Engineer: The target is a bacterial DUF4168 domain-containing protein: MNILKRVKALILSLIICSTAVMAQNMPMQQIAPADSVSDSELEQFVIIAQELQGIRMELDSMVVAKLEEEGMSTARFQEIMQSKQNPEGEEIELTTKEEETVANMQSFLQQASMSAQKQQMQSIQDSEMSAQRFQSIAQAMQSNKDLAMRMQTMAMEMESK

The starting design is a 63-residue minibinder: MNKKLKKFIINILLDLLLFLRFANGGDDDDDDDKLFSSVYDAVMDDDDFDEDIKLSALILKFI

Predicted complex (target, then binder):
């Protein structure tokens, strides 16, 4: 447990802190230079990100509501899904009702996720920012702590208005 | 790294990952899969993340 937690924290830190090593080998990737992102462009990025997050959180809420309708807790659903994605892991037994619920959730998610993803594309298409620029800035935030902090500050200031 | 910044970054990455699955039309892009696997493992293995964020990551993996 402690070793696994330390490894996982290092992985997340490496995503954020390994910029110097990976930057040497990523000249052709769509990663925006941090000094190329103006305050105006960063504001546009944060507005879009908040819209995409709203759509994703609505999808998540629909999943929770569907599980409640089916009589399954989110914790049990997570346990079942994780076991099915790791067939060499611990096998768990599902009741017939639980098997039906999982099948219903799979069908529901195919339709709901397509709707959410179309809404996200529409939000970007309605904006002044290209999808490629949005992705390049998001990836730059992953590798640049100062840019990520700048984005967070902008988002907090916009929220207080 | 502070917990609020970590949550902010993860939320943006989850938004990007949901969007990328649509933009690629469901193609198996190894770079996108590597990014998703890294984010998913970081979320699921860190007790600092709320159940809502963990559910969000699980939904993306299921899609």
């Amino acid at each position: 447990m402690n070793i696994l937690k330390r490894v996982k924290a290092l992985i997340l830190s490496l995503i954020i802190c390994s910029t110097a090593v990976m930057a040497q080998n990523m000249p052709m990737q769509q990663i925006a230079p941090a000094d190329s992102v103006s305050d105006s462009e960063l504001e546009q990025f944060v507005i879009i990100a908040q819209e995409l997050q709203g759509i994703r959180m609505e999808l998540d809420s629909m999943v929770v509501a569907k599980l409640e309708e089916e009589g399954m807790s989110t914790a049990r659903f997570q346990e079942i899904m994780q076991s099915k994605q790791n067939p060499e892991g611990e096998e768990i037994e599902l009741t017939t009702k639980e098997e039906e619920t999982v099948a219903n959730m799979q069908s529901f998610l195919q339709q709901a996720s397509m709707s959410a993803q179309k809404q996200q594309m529409q939000s970007i298409q309605d904006s002044e920012m290209s999808a490629q620029r949005f992705q390049s800035i998001a990836q730059a935030m992953q590798s640049n702590k100062d840019l990520a902090m700048r984005m967070q500050t902008m988002a907090m200031e916009m929220e207080s208005k | 790294m502070n917990k609020k910044l970590k949550k902010f970054i993860i939320n943006i990455l989850l938004d990007l990952l949901l969007f990328l699955r649509f933009a690629n039309g469901g193609d198996d892009d190894d770079d996108d899969d590597k990014l998703f696997s890294s984010v998913y493992d970081a979320v699921m293995d860190d007790d600092d993340f709320d159940e809502d964020i963990k559910l969000s990551a699980l939904i993306l993996k299921f899609i």

How does it sit?

Analyst: Binder helix 1 runs along target helices, with Ile12 against the target's Phe45, Phe19 against its Met121 and Ile124, and Asp15 salt-bridged to its Arg56. Binder helix 3 lies against the target's Asp60, Val63 and Met81. All structures and binding outcomes here are computer predictions, not measurements.

Engineer: What does L13G/E51M/I59F do?

Analyst: Predicted binding is reduced. Binder Phe59 reaches additional target residues, including Phe77, but the pose shifts and Gly13 nearly loses target Gln142. Glycine may also destabilize the helix.

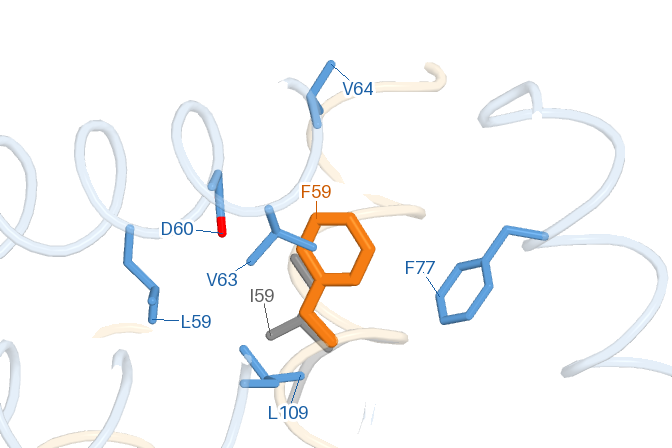
I59F near target Asp60, Val63 and Phe77, with the old side chain gray, the new one orange and target residues blue. The close-ups each come from a single predicted structure, whose polar contacts are dashed; the text follows the consensus of the predictions, so the two can differ.

Engineer: And I9V/L58I/F62N?

Analyst: Predicted affinity rises, making this the parent sequence. Binder Ile58 adds target Gln82, and the backbone of binder Leu18 gains a hydrogen bond to target Gln117. Asn62 keeps target Met81 but drops Gln106 and Leu109, so the ring seems dispensable. No single replacement can be credited.

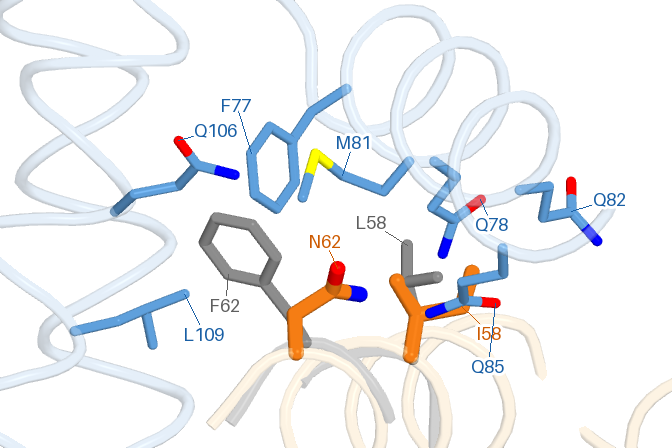
F62N and L58I near target Gln78, Met81 and Gln82.

Engineer: What about D29N/D33Q?

Analyst: The pair is computed to be favorable and is carried forward. Neither position touches the target steadily, before or after. Removing negative charges might ease repulsion within the binder's aspartate run.

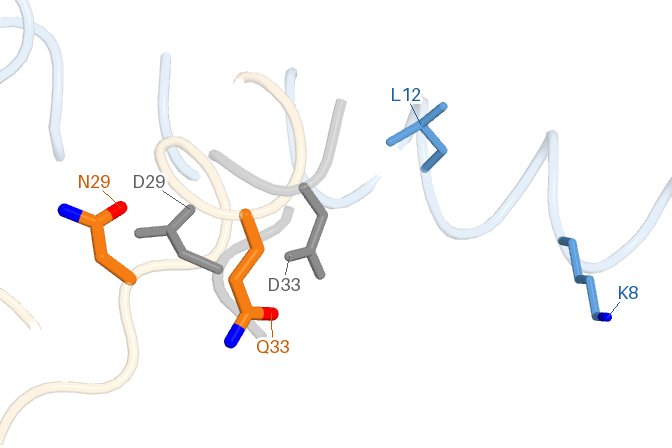
D29N and D33Q with target Lys8 and Leu12.

Engineer: How does R21V/F22I/Y40N fare?

Analyst: Predicted affinity falls sharply. Binder Ile22 retains target Gln117 and Met121, and Val21 settles against Gln117, but the shorter Asn40 loses tyrosine's hydrogen bond to target Gln85. The pose shifts, and binder Leu18 loses its backbone bond.

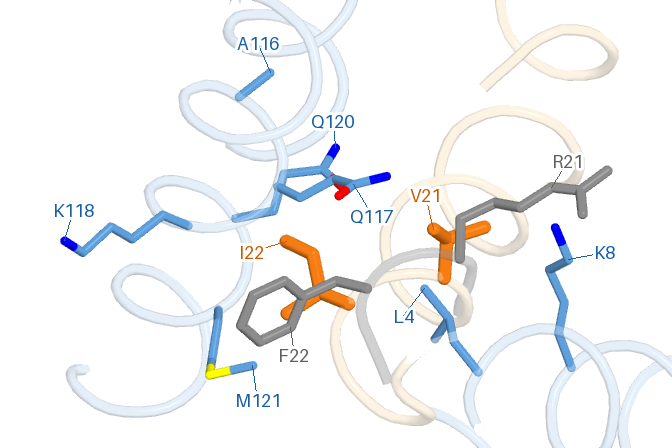
F22I and R21V near target Gln117 and Met121.

Engineer: And F19W/R21H/I59V?

Analyst: This mutant is predicted to weaken binding. Binder Trp19 keeps its backbone bond to target Gln120 but no longer packs against it, perhaps being too bulky. Val59 trades target Asp60 for Leu59 and Leu109, while His21 stays peripheral.

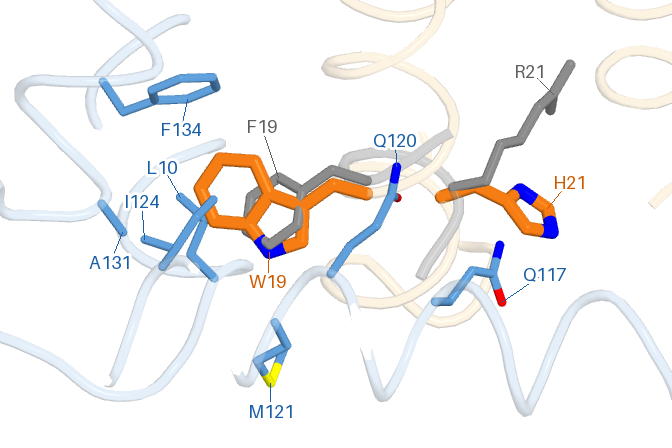
F19W and R21H near target Gln117, Gln120 and Ile124.

Engineer: What happens with F8M/D32V?

Analyst: Predicted binding is improved, and this becomes the parent sequence. Binder Met8 keeps target Met151 and Gln152 while releasing Met141 and Ala155, and binder Asp15 gains a hydrogen bond to the target's Gln53 backbone. Flexible methionine may let the helix seat better, though Val32, without steady contact, also removes a charge.

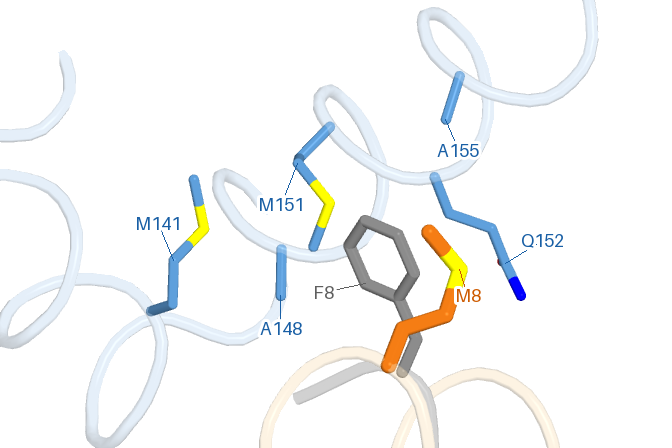
F8M near target Met151 and Gln152.

Engineer: How about L18K/S38A?

Analyst: It is computed to be strongly unfavorable. Binder Leu18 nestles among target Arg56, Leu59, Gln117 and Gln120, whereas lysine keeps only Gln117 and loses the backbone bond. A positive charge probably sits poorly beside that arginine. Ala38 gives up only a marginal contact.

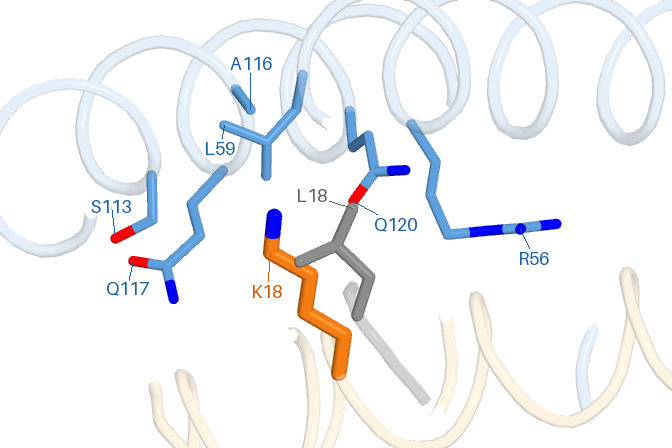
L18K near target Arg56, Leu59 and Gln120.

Engineer: And N24Y/S38K/K61Y?

Analyst: Predicted binding is essentially unchanged, so the parent sequence stays. Binder Tyr24 reaches target Met26, Lys38 leans on target Gln142, and Tyr61 keeps target Gln85. The added contacts bring no net benefit.

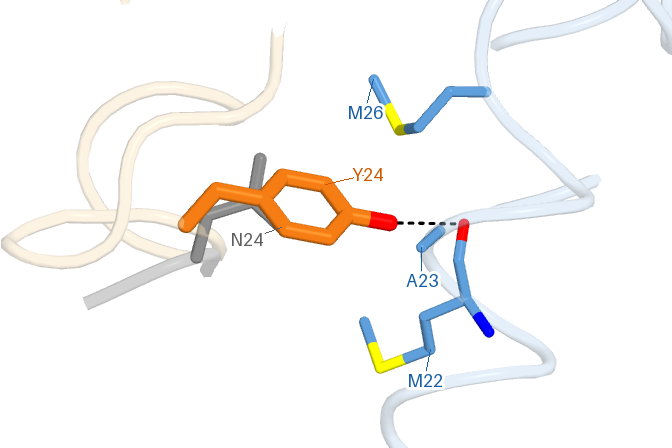
N24Y near target Met26.

Engineer: What does L14Y/L16Y/Y40M give?

Analyst: Predicted binding is greatly reduced, and the pose is too uncertain to read. In the parent sequence, binder Leu14 meets target Arg56 and Leu16 meets target Phe134 and Gln135. Tyrosines might crowd these sites, and Met40 lacks the hydroxyl for bonding to target Gln85.

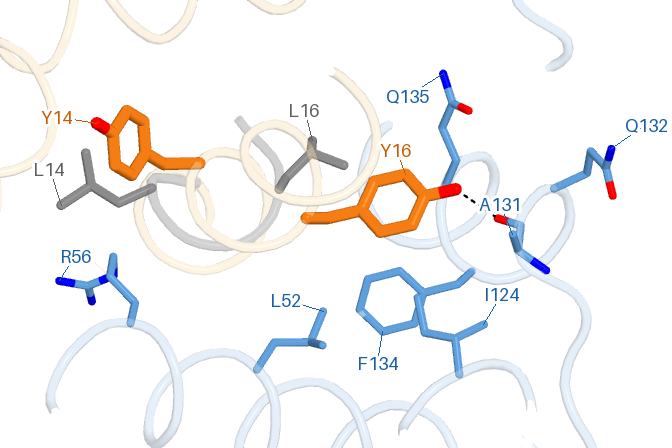
L16Y and L14Y with target Arg56, Phe134 and Gln135.

Engineer: And Y40H/E51D?

Analyst: Predicted affinity falls. Binder His40 still hydrogen-bonds to target Gln85, but Asp51 loses the backbone bond to target Gln78. Aspartate's lower helix propensity may contribute.

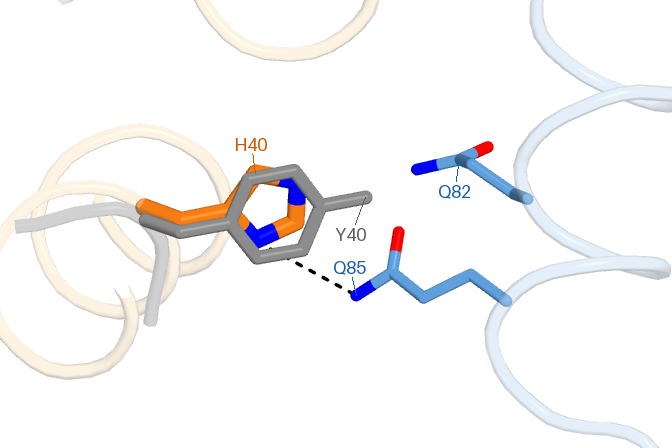
Y40H near target Gln82 and Gln85.

Engineer: What about M1F/I59Y?

Analyst: The pair is computed to be unfavorable. Binder Tyr59 adds a hydrogen bond to target Asp60 and packing with target Leu59 and Leu109, while Phe1 loses methionine's contact with target Lys145. As with phenylalanine and valine at 59, reaching Leu109 does not ensure a gain.

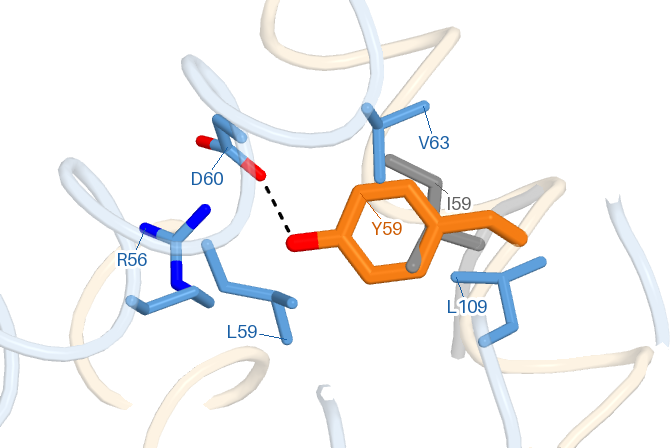
I59Y near target Asp60, Val63 and Leu109.

Engineer: How does L18I/D31G do?

Analyst: It is predicted to weaken binding. Binder Ile18 loses target Leu59 and Gln120, and the backbone bonds from binder positions 18 and 19 disappear. Gly31 remains peripheral. Since isoleucine is also hydrophobic, leucine's shape probably matters.

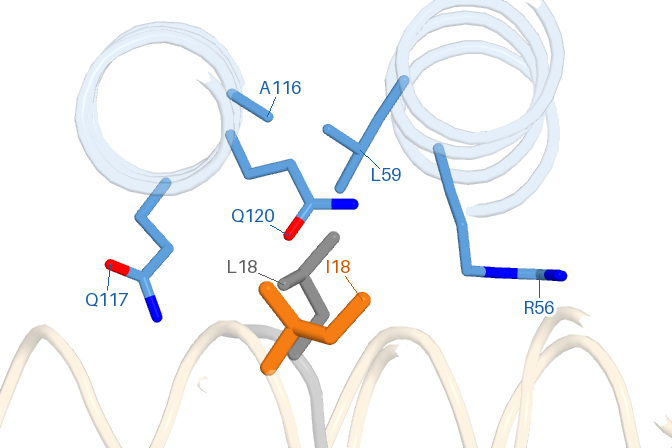
L18I near target Arg56, Leu59 and Gln120.

Engineer: And V9I/L16F/K61F?

Analyst: Predicted affinity drops steeply. Binder Phe16 loses target Phe134, and binder Ile12 loses target Ala138. Ile9 moves from target Met141 to Ala148, while Phe61 keeps target Gln85. Alongside the Tyr16 mutant, this suggests rings fit poorly at 16.

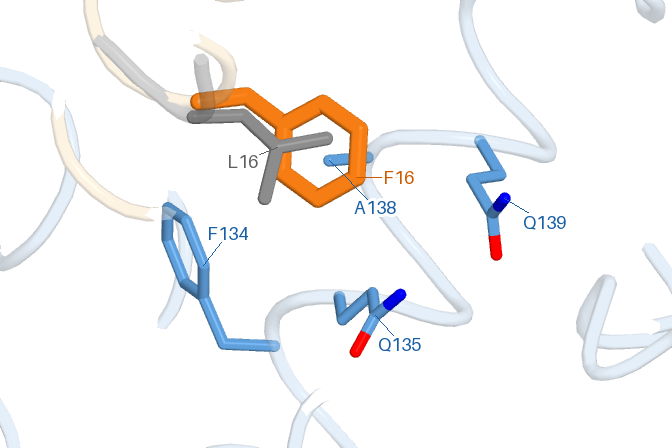
L16F near target Phe134, Gln135 and Ala138.

Engineer: What does L5A/F22Y/K61Y do?

Analyst: Predicted binding holds about level, and the parent sequence stays. Binder Tyr22 preserves the ring's contacts with target Gln117, Lys118 and Met121, and Tyr61 keeps target Gln85. Ala5 loses target Ala148 and Met149, but binder Asn2 may compensate by engaging Met149 and Gln152.

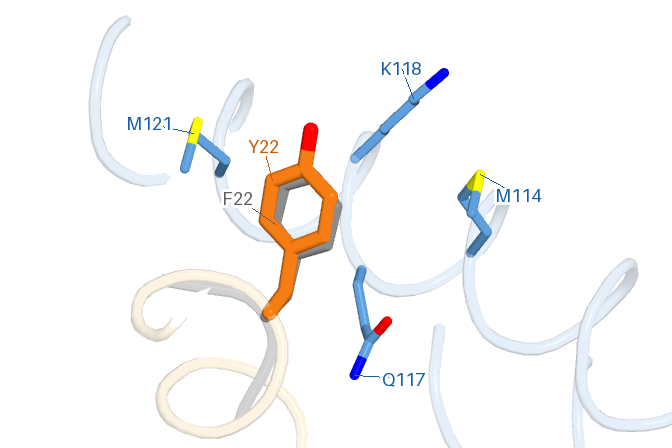
F22Y near target Gln117, Lys118 and Met121.

Engineer: And D15A/L35I/K61R?

Analyst: Predicted binding is reduced. Binder Ala15 cannot form the salt bridge to target Arg56, and the pose shifts. Arg61 gains a hydrogen bond to target Gln85 and Ile35 rests against target Gln142, but these apparently do not compensate.

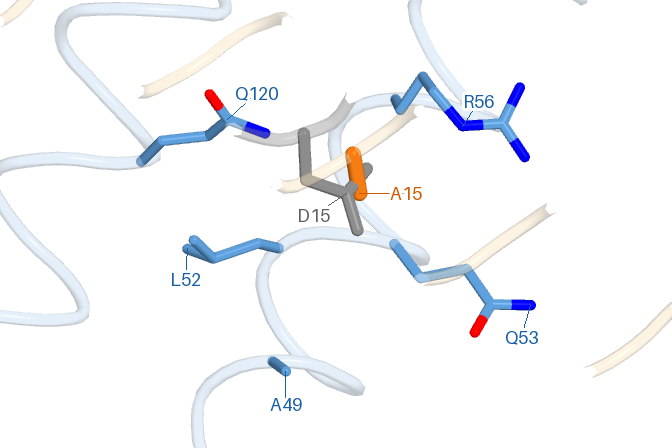
D15A near target Gln53 and Arg56.

Engineer: How about M1Q/D31F/M44L?

Analyst: This mutant is computed to be unfavorable. Binder Phe31 finds target Gln139, but Gln1 loses target Lys145 and Leu44 only grazes target Gln82. The methionines' long, nonpolar side chains may suit those edges better.

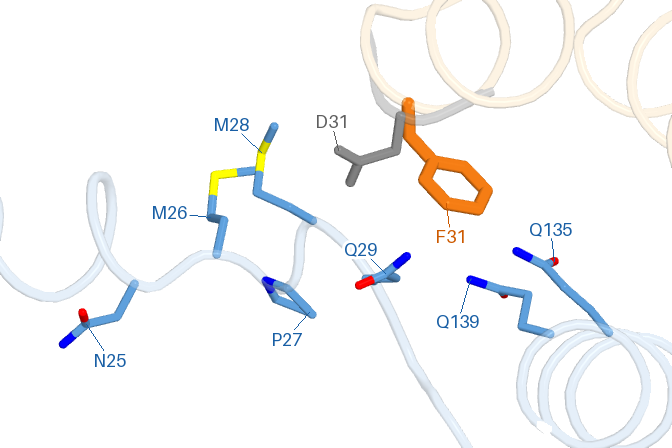
D31F near target Pro27 and Gln139.

Engineer: What happens with M8F/D15S/L35E?

Analyst: It is predicted to weaken binding greatly. Binder Ser15 hydrogen-bonds to target Arg56 but cannot pair with its charge. The pose shifts, Phe8 lies by target Gln50 and Ala155, and binder Leu5 loses its packing, while Glu35 stays marginal. As with Ala15, the salt bridge may be needed to position the helix.

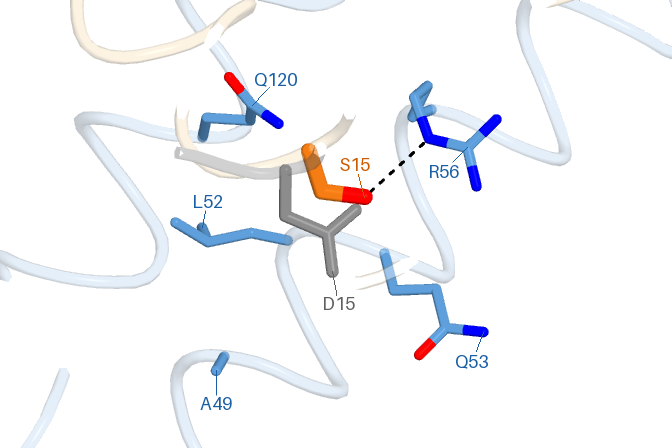
D15S near target Gln53 and Arg56.

Engineer: And L5F/F22A/S38G?

Analyst: Predicted affinity falls. Binder Phe5 keeps leucine's partners, but Ala22 loses target Lys118 and Met121, despite gaining a backbone bond to Gln117. That lost packing may be responsible, as may Gly38 loosening binder helix 2.

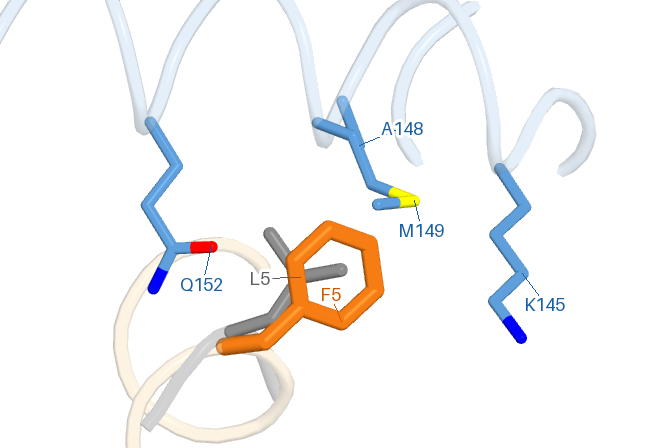
L5F near target Ala148, Met149 and Gln152.

Engineer: What about K4E/F19L?

Analyst: Predicted binding is about unchanged, so neither replacement is kept. Binder Leu19 loses target Ala131 but retains Gln120, Met121, Ile124 and the backbone bond, suggesting a ring is unnecessary. Glu4, like lysine, only brushes target Gln152.

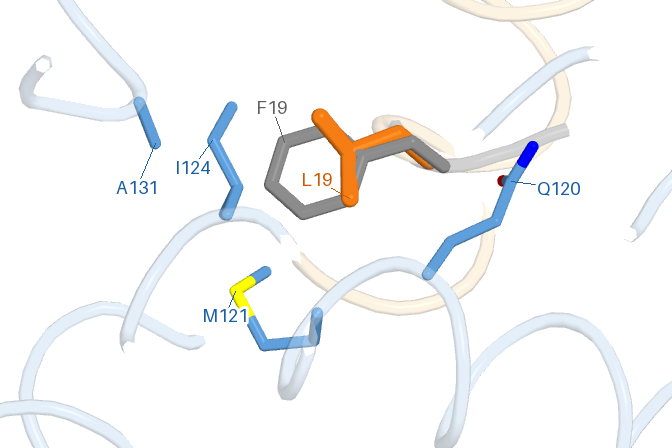
F19L near target Gln120, Met121 and Ile124.

Engineer: Which design comes out best?

Analyst: The one carrying F8M/I9V/D29N/D32V/D33Q/L58I/F62N. Its predicted binding is greatly improved over the start, and its modelled interface is confident.

Its sequence is: MNKKLKKMVINILLDLLLFLRFANGGDDNDDVQKLFSSVYDAVMDDDDFDEDIKLSAIILKNI

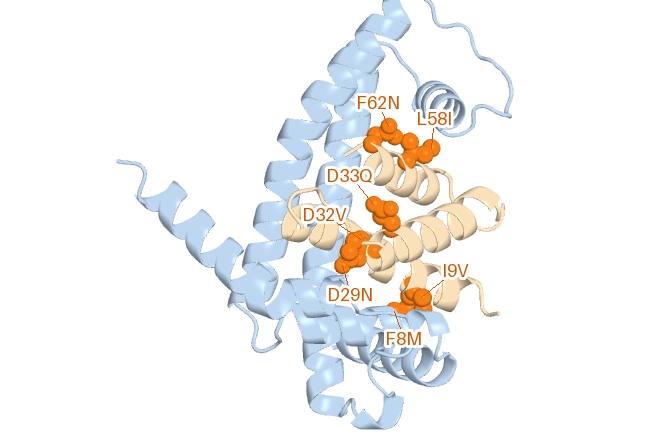
The whole final complex, with the target pale blue, the binder pale orange and side chains that differ from the start as orange spheres.

Engineer: What does this target want from a binder?

Analyst: Every mutant combines replacements, so these preferences are inferences. The predictions favor an interface built on binder helix 1, with Asp15 paired to target Arg56, Leu18 beside that arginine, Leu16 against target Phe134, and Ile12, never varied, against target Phe45. They favor phenylalanine or leucine at binder position 19, an aromatic ring at 22, and methionine at 8.

Elsewhere on the binder, they favor Tyr40 bonded to target Gln85, isoleucines at 58 and 59, and fewer charges in the aspartate run. They disfavor neutralizing 15, placing lysine or isoleucine at 18, shrinking 22, and adding rings at 16 or 59. Preserving how helix 1 sits appears to matter more than adding contacts around the edges.